# Fitting an antibody Fv to a YebG family protein

The target is a YebG family protein from the Alteromonas/Salinimonas group, and the surface in question is mostly helical, with a short stretch of strand and a mix of charged and hydrophobic side chains. The binder is an antibody Fv. All structures and binding outcomes here are computed predictions, with no experimental measurements behind them.

Target sequence: MAITVQYVVTHKEVEKLVTTDKKAADQYDKMLDTADNLAGFMAAMGVKMEEAHMEELSIMLAKNKEKVNKLLKGTSLDSVLEDSSAEVVKLKAGNEN

Starting design: VH: EVKLLESGPGLVAPSESLSITCTISGFDLAFYAISWIRQPPGKGLEWLGVIGIRGYTFFNSLFKSRLSITRDNSKSQVFLEMDSLQTDDTAMYYCAKGEVLFKMDYWGQGTSVTVSS VL: EIVMTQSPKFMSTSIGDRVNITCKATQNVGLYVTWYQQKPGQSPQALIFLTRYRHTGVPARFTGSGSGTDFTLTINNVKSEDLADYFCLQTYSNEPTFGSGTKLEIK

The two are predicted to dock like this:
Amino acid sequence: MAITVQYVVTHKEVEKLVTTDKKAADQYDKMLDTADNLAGFMAAMGVKMEEAHMEELSIMLAKNKEKVNKLLKGTSLDSVLEDSSAEVVKLKAGNEN
Amino acid sequence: EVKLLESGPGLVAPSESLSITCTISGFDLAFYAISWIRQPPGKGLEWLGVIGIRGYTFFNSLFKSRLSITRDNSKSQVFLEMDSLQTDDTAMYYCAKGEVLFKMDYWGQGTSVTVSS
Amino acid sequence: EIVMTQSPKFMSTSIGDRVNITCKATQNVGLYVTWYQQKPGQSPQALIFLTRYRHTGVPARFTGSGSGTDFTLTINNVKSEDLADYFCLQTYSNEPTFGSGTKLEIK
């Protein structure tokens, strides 16, 4: 007998991810929440852009929040992009996304 | 290791439809955009379109009426559909991974599609 | 549509030479230019993004420069493994376009 556990992440009542990895599901859910907050903040600050681009920008920022934090603290763009390349090569939906 | 593998029919008759599957491994598809590009034999590269993280799509205006791109994150797959193929649609078809909609950082090996009677 | 015009179309060079490949856009694309290398029988590989940043694993002898409408890929100290087709790509617009390509051969 085999039991398969699936985690379903929904956003605005639309299914966005189905996975057997709970940590990946939790990370994806947190990323979507952060993206929603970032999009709302940018809109509140008067940024106007097409909805598709606003959503992709907010997701890019949320997905890369560690790199964004480094930039805000004064880390150079060159340094941040070098780190990003190394992590992309090792990508898995685990502890180090 | 990041890998993208295109799988298609190889040979298609004129006026028929093309379906190509891009199968992903080594990364979580849900976090990335996937672009489609083709290269006719001995010719340059031709961008076809992209599907983003939220499922938004952008298409090359020359192909827009004939193209559909969809994704299934749970299967780690992205699908290209193209209608009404003609002989000048003969090309190598690639999928490519990007952090955002218009980046193509890692490419698959490509799949050859020949349109011939 | 933004057209990217590459030159030269074909170039033959010697090992150790410096090579410049140019790409000209029909309108201002800011810094949104990427360069790709395609070796014979292979899929394209990213070299340079955002005009001047090298992708992972790209040797320092590859450099990129330019802005607006004029962009250059420079290969210093050309090596035999640099035999390839090279393409620029603009990603400023919602319809990215590739340059026509430059074939680099080694004498």

Numbering runs sequentially along each chain rather than following an antibody scheme. Binder residues are marked VH or VL, and unmarked residues belong to the target. Each variant is built on, and compared with, the current lead, initially the starting design.

## VH F102I

VH Phe102 lies in CDR-H3, and its contacts are unknown because the starting design cannot be reliably placed on the target. With isoleucine here, the binder is predicted to bind about as tightly as before. The placement remains uncertain, so there is no interface to interpret, and the change is not kept.

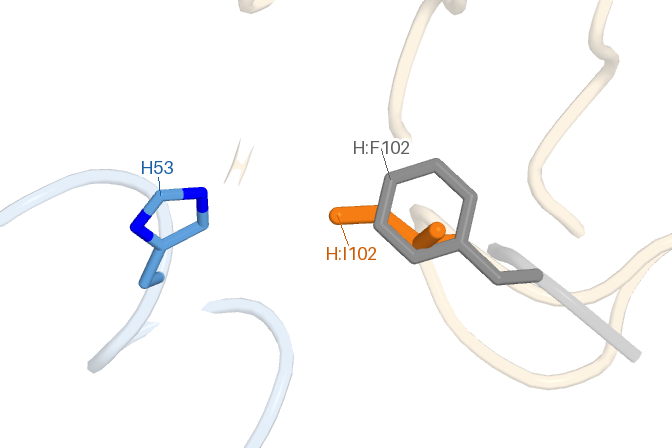
VH F102I is shown with target His53, with the old side chain gray, the new one orange and the target blue. Throughout, dashed lines are the polar contacts of just the one model drawn; some don't hold up in repeat predictions, and the text doesn't count them.

## VH V100Y

This change puts a large aromatic ring in place of VH Val100, another CDR-H3 residue without assignable contacts. The variant is predicted to leave the binder far better able to bind the target, and it becomes the current lead.

A defined complex now emerges, with VH Tyr100 resting against Glu56, Leu57 and Met60. The ring plausibly helps by covering nonpolar surface, although removing valine, whose branch near the backbone restricts loop shape, may also matter.

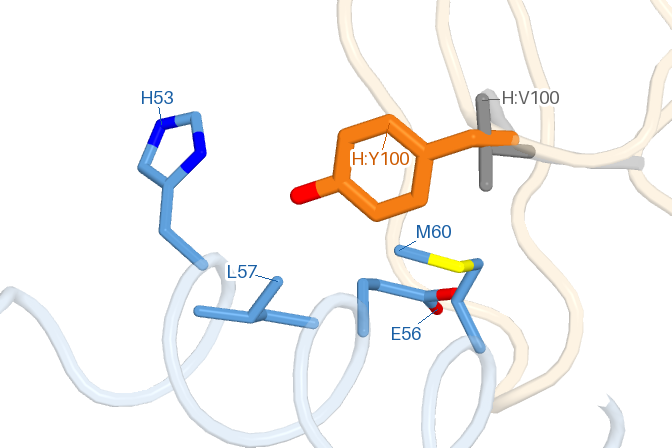
VH V100Y is shown with target His53, Glu56, Leu57 and Met60.

## VH Y32R and VH E99R

Arginine replaces both VH Tyr32 in CDR-H1, which grazes Lys63, and VH Glu99 in CDR-H3, which holds that lysine through a salt bridge and a backbone hydrogen bond. The modelled interface after these changes is far less stable, and both are dropped.

The binder no longer has a dependable placement. Charge repulsion is a likely cause, since two positive side chains arrive beside a lysine just as its negative partner disappears.

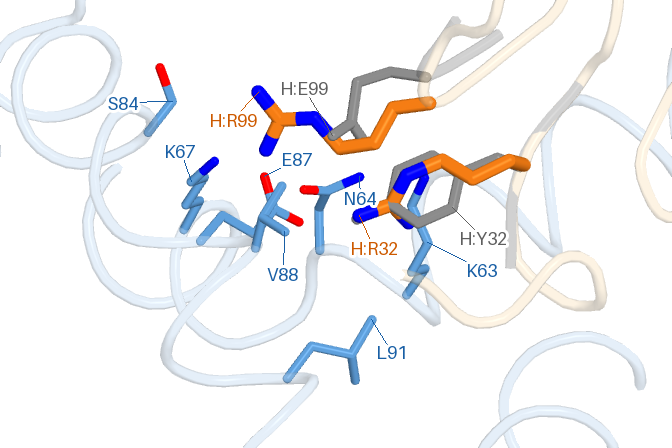
VH Y32R and VH E99R are overlaid on the earlier design's pose, near target Lys63, Asn64, Lys67 and Glu87.

## VH I53V and VH Y100T

Both changes shrink a side chain. VH Ile53 in CDR-H2 lies against Ile59 and makes a backbone hydrogen bond to Glu56, while VH Tyr100 covers Glu56, Leu57 and Met60. Per the model, the pair probably lowers affinity, so the current lead stands.

VH Val53 retains the isoleucine's contacts, but VH Thr100 reaches only Met60. The binder shifts, gaining salt bridges to Glu55 and Asp78 but losing backbone hydrogen bonds from VH Ala30 to Tyr28 and from VH Gly55 to Glu56. Threonine branches like valine and may suit this loop poorly, though neither change is isolated.

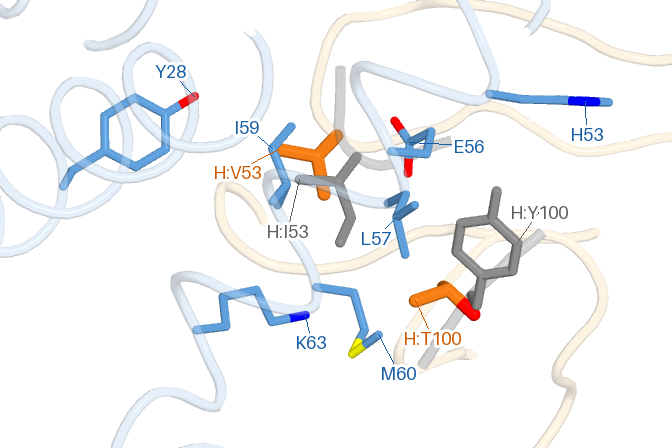
VH I53V and VH Y100T are shown with target Glu56, Leu57, Ile59 and Met60.

## VH R54H and VH Y56F

In CDR-H2, VH Arg54 forms a salt bridge with Asp36, hydrogen bonds to His11 and lies along Glu55, Glu56 and Ile59. VH Tyr56 covers Ala52, Glu55 and Glu56 and hydrogen bonds to Glu55. Against the target, the form with histidine and phenylalanine is predicted to perform worse than the current lead, and it is set aside.

VH His54 keeps the bond to His11 and reaches Lys16, but the salt bridge is gone. VH Phe56 still packs but has no hydroxyl to offer Glu55, and a shift takes VH Phe58 off Ala52. These losses may together outweigh the new contacts.

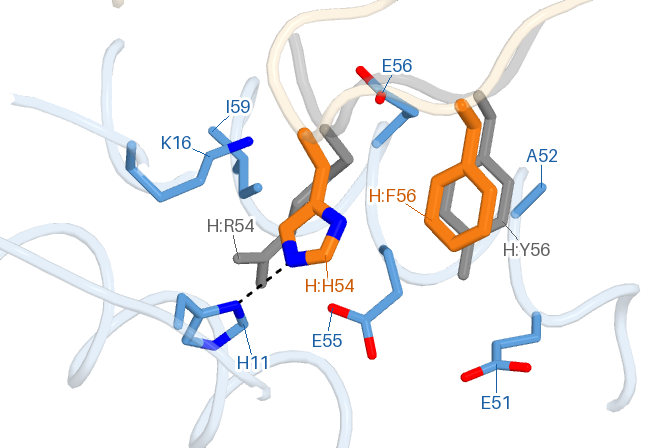
VH R54H and VH Y56F are shown with target His11, Lys16, Ala52, Glu55 and Glu56.

## VH G55S and VH F58L

In the same loop, VH Gly55 makes a backbone hydrogen bond to Glu56, and VH Phe58 leans on Ala52 and His53. With serine and leucine in their places, the binder is predicted to bind far less tightly, and neither is kept.

No reliable complex remains to inspect. The loop may need a backbone shape that glycine adopts easily, or leucine may be a poor substitute for a flat ring against His53.

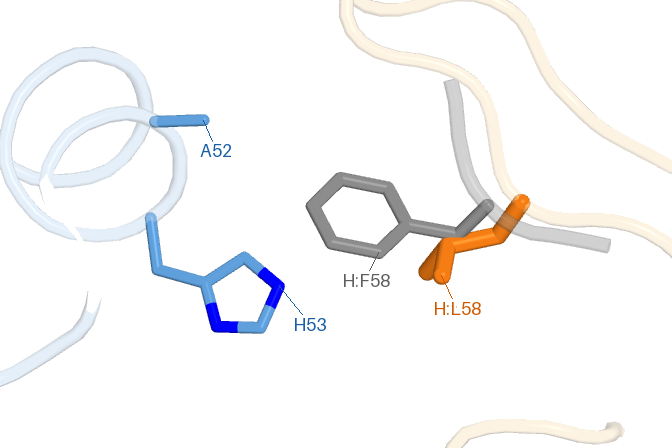
VH F58L is shown with target Ala52 and His53.

## VH R54S and VL N94D

Serine replaces VH Arg54, the long side chain that reaches His11 and Asp36. Aspartate replaces VL Asn94 in CDR-L3, which only brushes His53. This variant is expected to leave the binder better able to bind the target, and both changes pass into the current lead.

VH Ser54 hydrogen bonds to Glu56, sits against Glu55 and makes backbone bonds to Lys16 and Glu56. VL Asp94 hydrogen bonds to His53, despite the like charge of nearby Glu50. As the binder shifts, VH Tyr56 trades its bond with Glu55 for one with Glu51, and framework VH Ser74 meets Val18, although VH Gly55 and VH Tyr56 lose backbone bonds to Glu56. A small hydroxyl may suit this acidic helix, and a carboxylate is a good partner for histidine, so either change could be responsible.

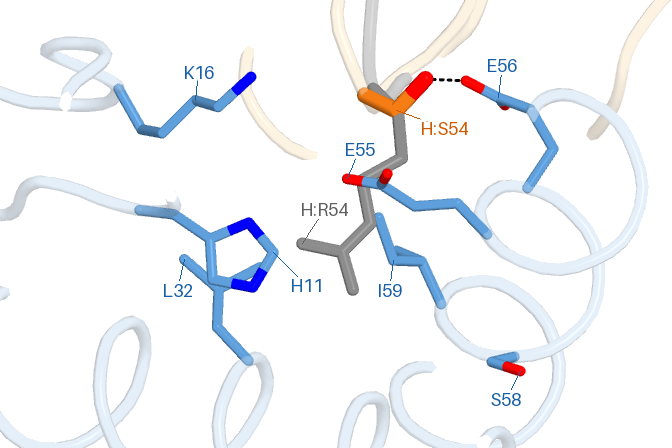
VH R54S is shown with target His11, Lys16, Glu55, Glu56 and Ile59.

## VH D28L and VH Y100G

VH Asp28 in CDR-H1, which has no consistent contact, becomes leucine. VH Tyr100, which covers Glu56, Leu57 and Met60 and now hydrogen bonds to the Leu57 backbone, becomes glycine. The computed interface is plausibly more stable, and this variant becomes the current lead.

VH Leu28 settles on Ala24, while VH Gly100 merely skims Met60. The binder moves, bringing VH Ala30 onto Leu17, VH Phe31 onto Gln27 and VL Arg52 into a salt bridge with Asp78, at the cost of some contacts with Tyr28, Ala52 and Lys63. The tyrosine ring is evidently dispensable in this setting. New CDR-H1 packing may compensate for it, and glycine, like tyrosine, avoids the branching of valine and threonine.

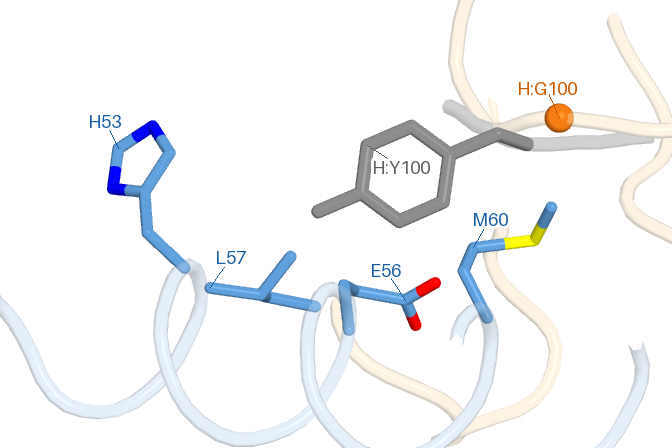
VH Y100G is shown with target His53, Glu56, Leu57 and Met60.

## VH S54L and VL D94N

VH Ser54, hydrogen bonded to Glu56, becomes leucine, and VL Asp94, bonded to and resting on His53, reverts to asparagine. Per the model, this probably lowers affinity, so the current lead is retained.

VH Leu54 touches His11, Glu55 and Ile59 but makes no bond to Glu56, and VH Ile53 loses its backbone bond to that glutamate too. VL Asn94 has only a glancing contact with His53. Hydrophobic packing seems not to replace these polar links, though the two positions again change together.

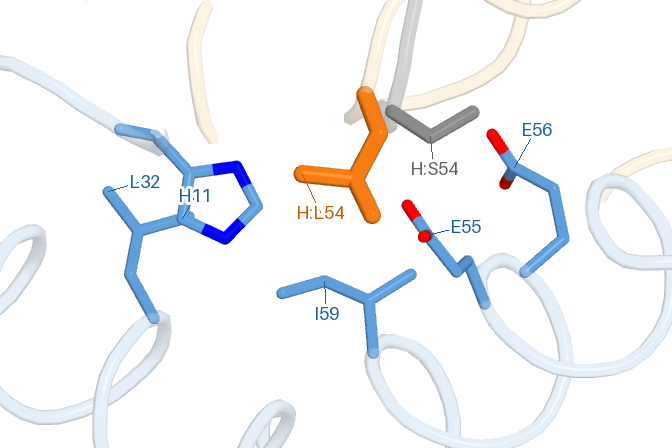
VH S54L is shown with target His11, Leu32, Glu55, Glu56 and Ile59.

## VH G52D and VH L101V

Both positions face Glu56: VH Gly52 in CDR-H2 touches it lightly, and VH Leu101 in CDR-H3 packs against it. The form with aspartate and valine is predicted to perform far worse than the current lead and is discarded.

VH Asp52 puts a negative charge beside Glu56, which the shorter VH Val101 hardly reaches. The binder shifts and loses the VH Ile53 backbone bond. Repulsion and poorer packing around the same glutamate are both likely contributors.

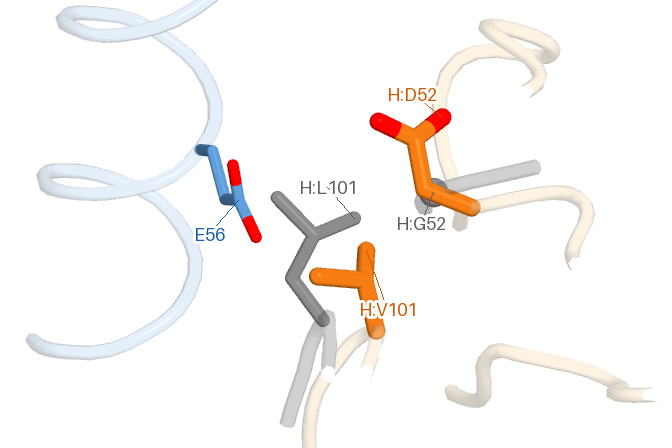
VH G52D and VH L101V are shown with target Glu56.

## VH E99Q

Glutamine preserves the shape of VH Glu99 but removes the charge behind its salt bridge to Lys63. With this change, the modelled binder appears to bind about as tightly, and the current lead keeps glutamate.

VH Gln99 hydrogen bonds to Lys63 through both side chain and backbone. This suggests that a neutral acceptor can serve the lysine about as well as a charged one.

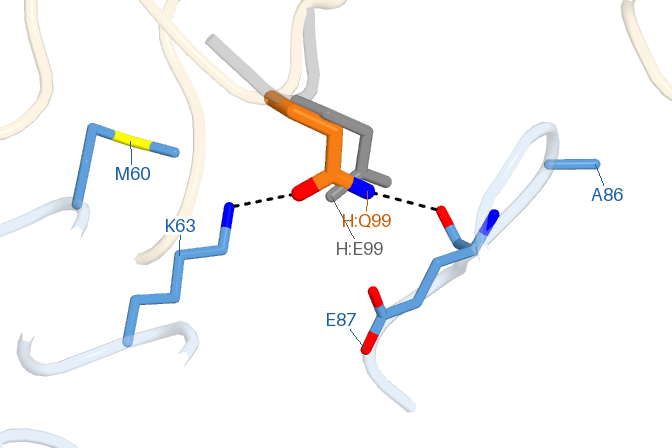
VH E99Q is shown with target Met60, Lys63, Ala86 and Glu87.

## VH Y56S and VH Y106I

VH Tyr56 hydrogen bonds to Glu51 and lies across Glu51, Ala52 and Glu55, whereas VH Tyr106 in CDR-H3 has no lasting contact. The variant is predicted to leave the binder about as able to bind as before, and it is not adopted.

VH Ser56 only grazes the helix, VH Ser54 loses its packing against Glu56, and VH Ile106 finds no partner. The contacts do not explain why these losses cost so little.

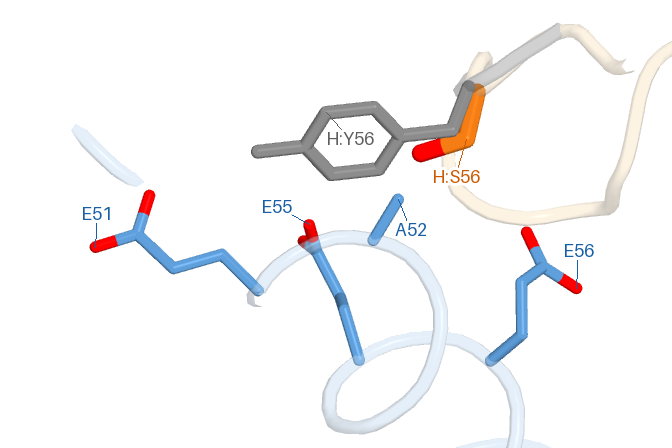
VH Y56S is shown with target Glu51, Ala52, Glu55 and Glu56.

## VH G52S and VH Y56I

Serine replaces VH Gly52, just within reach of Glu56, and isoleucine replaces VH Tyr56 over Glu51, Ala52 and Glu55. The predicted interface is plausibly less stable, so both changes are left behind.

VH Ser52 gains a hydrogen bond to Glu56, but VH Ile53 loses its backbone bond there, and VH Ile56 contacts only Ala52. Since the tyrosine could be removed in the previous variant, suspicion falls on adding a side chain at VH position 52, though isoleucine may carry its own cost.

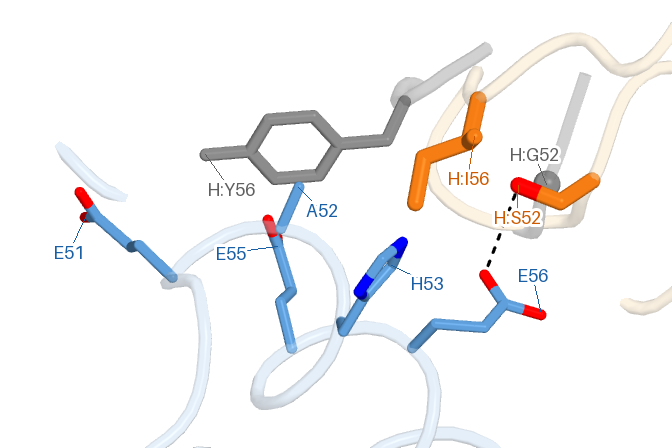
VH G52S and VH Y56I are shown with target Glu51, Ala52, His53, Glu55 and Glu56.

## VH E99R

This single change reverses the charge of VH Glu99, the salt-bridge partner of Lys63. Per the model, it probably lowers affinity sharply, and it is rejected.

VH Arg99 finds no stable contact, and the binder shifts, lifting VH Leu28 off Ala24 and VH Ala30 off Leu17. Because neutral glutamine is tolerated, the likely problem is arginine's positive charge or bulk beside Lys63, more than the missing salt bridge.

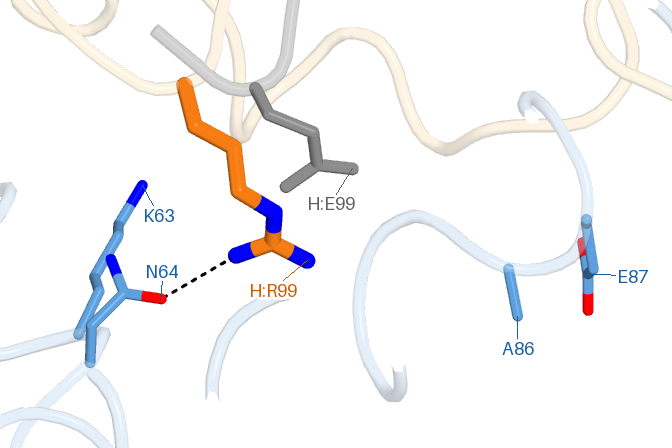
VH E99R is shown with target Lys63, Asn64, Ala86 and Glu87.

## VH F27P and VH I53K

Proline replaces VH Phe27 in CDR-H1, which has no regular target contact. Lysine replaces VH Ile53, which rests on Ile59 and makes a backbone bond to Glu56. This form is predicted to perform far worse than the current lead and is not kept.

The binder cannot be placed with confidence. Lysine may be burying a charge against hydrophobic Ile59, or proline may distort CDR-H1.

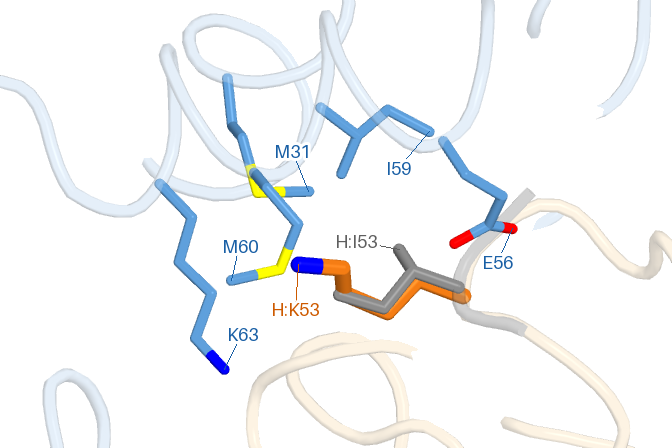
VH I53K is overlaid on the earlier design's pose, near target Met31, Glu56, Ile59, Met60 and Lys63.

## VH F31W

Tryptophan enlarges the ring of VH Phe31, which nestles against Gln27, Tyr28 and Met31 and makes a backbone hydrogen bond to Lys63. With this change, the binder is expected to bind about as tightly, and phenylalanine stays.

VH Trp31 keeps those contacts and adds packing against Lys63. Backbone bonds form from VH Ala30 to Tyr28 and from VH Glu99 to Lys63, but VH Leu28 leaves Ala24 and VH Ser74 loses its bond to the Val18 backbone. The gains and losses plausibly cancel.

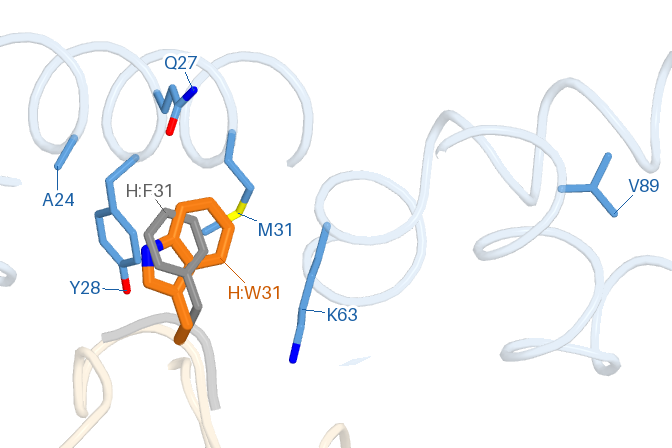
VH F31W is shown with target Ala24, Gln27, Tyr28, Met31 and Lys63.

## VH F27V and VH F31M

Valine replaces VH Phe27, which lacks a steady target partner, and methionine replaces VH Phe31 against Gln27, Tyr28 and Met31. The variant is predicted to leave the binder about as able to bind, and the current lead is unchanged.

VH Val27 also lacks a partner. VH Met31 loses Gln27 but keeps Tyr28, Met31 and the backbone bond to Lys63, suggesting that this patch accepts a sizeable hydrophobic side chain with or without a ring.

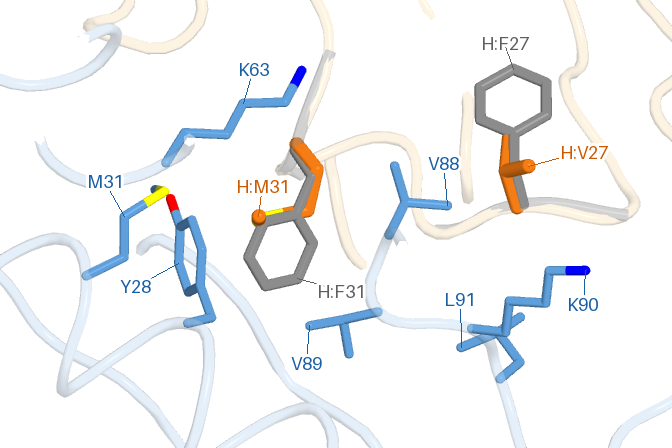
VH F27V and VH F31M are shown with target Tyr28, Met31, Lys63 and Val89.

## The final design

The best design overall carries VH D28L, VH R54S, VH V100G (by way of tyrosine) and VL N94D. It is predicted to bind far better than the starting design, with a confidently modelled interface.

Final design: VH: EVKLLESGPGLVAPSESLSITCTISGFLLAFYAISWIRQPPGKGLEWLGVIGISGYTFFNSLFKSRLSITRDNSKSQVFLEMDSLQTDDTAMYYCAKGEGLFKMDYWGQGTSVTVSS VL: EIVMTQSPKFMSTSIGDRVNITCKATQNVGLYVTWYQQKPGQSPQALIFLTRYRHTGVPARFTGSGSGTDFTLTINNVKSEDLADYFCLQTYSDEPTFGSGTKLEIK

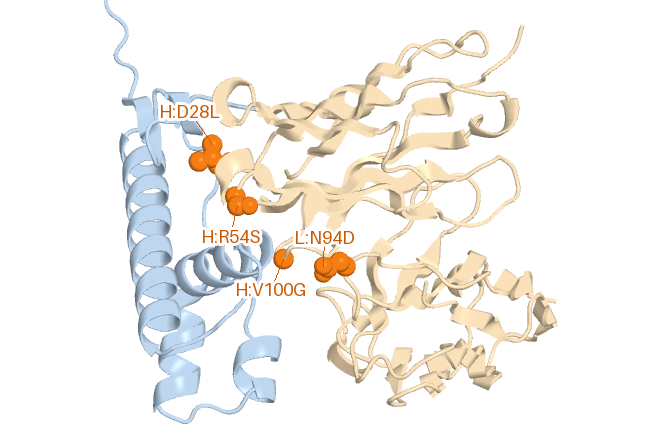
The whole final complex is shown with the target pale blue, the binder pale orange and the side chains that differ from the start as orange spheres.

## What this target wants from a binder

The predictions favor an interface centred on the helix from Glu51 to Lys63. Around Glu56, they favor glycine at VH 52, hydrophobic side chains at VH 53 and VH 101, and a small hydrogen-bonding residue at VH 54. VH Gly55 is worth retaining, as are VH Phe58 and VL Asp94 against His53. These preferences come from paired changes, so each is tentative. The evidence is more direct at VH 99, where either glutamate or glutamine suits Lys63.

On the neighboring helix, the predictions favor hydrophobic packing, with phenylalanine, tryptophan or methionine at VH 31 and possibly leucine at VH 28. VH 56 and VH 100 can do without their rings. The remaining contacts are untested by any change: VH Asn73 and VH Ser74 bond to the strand backbone at Lys16 and Val18, while VL Phe49, VL Arg52 and VL Tyr53 cover Asp78 and Leu81.

The clearest thing to avoid is arginine facing Lys63. Less certainly, the predictions also disfavor an acidic side chain at VH 52 beside Glu56, a charge against Ile59, and valine or threonine at VH 100.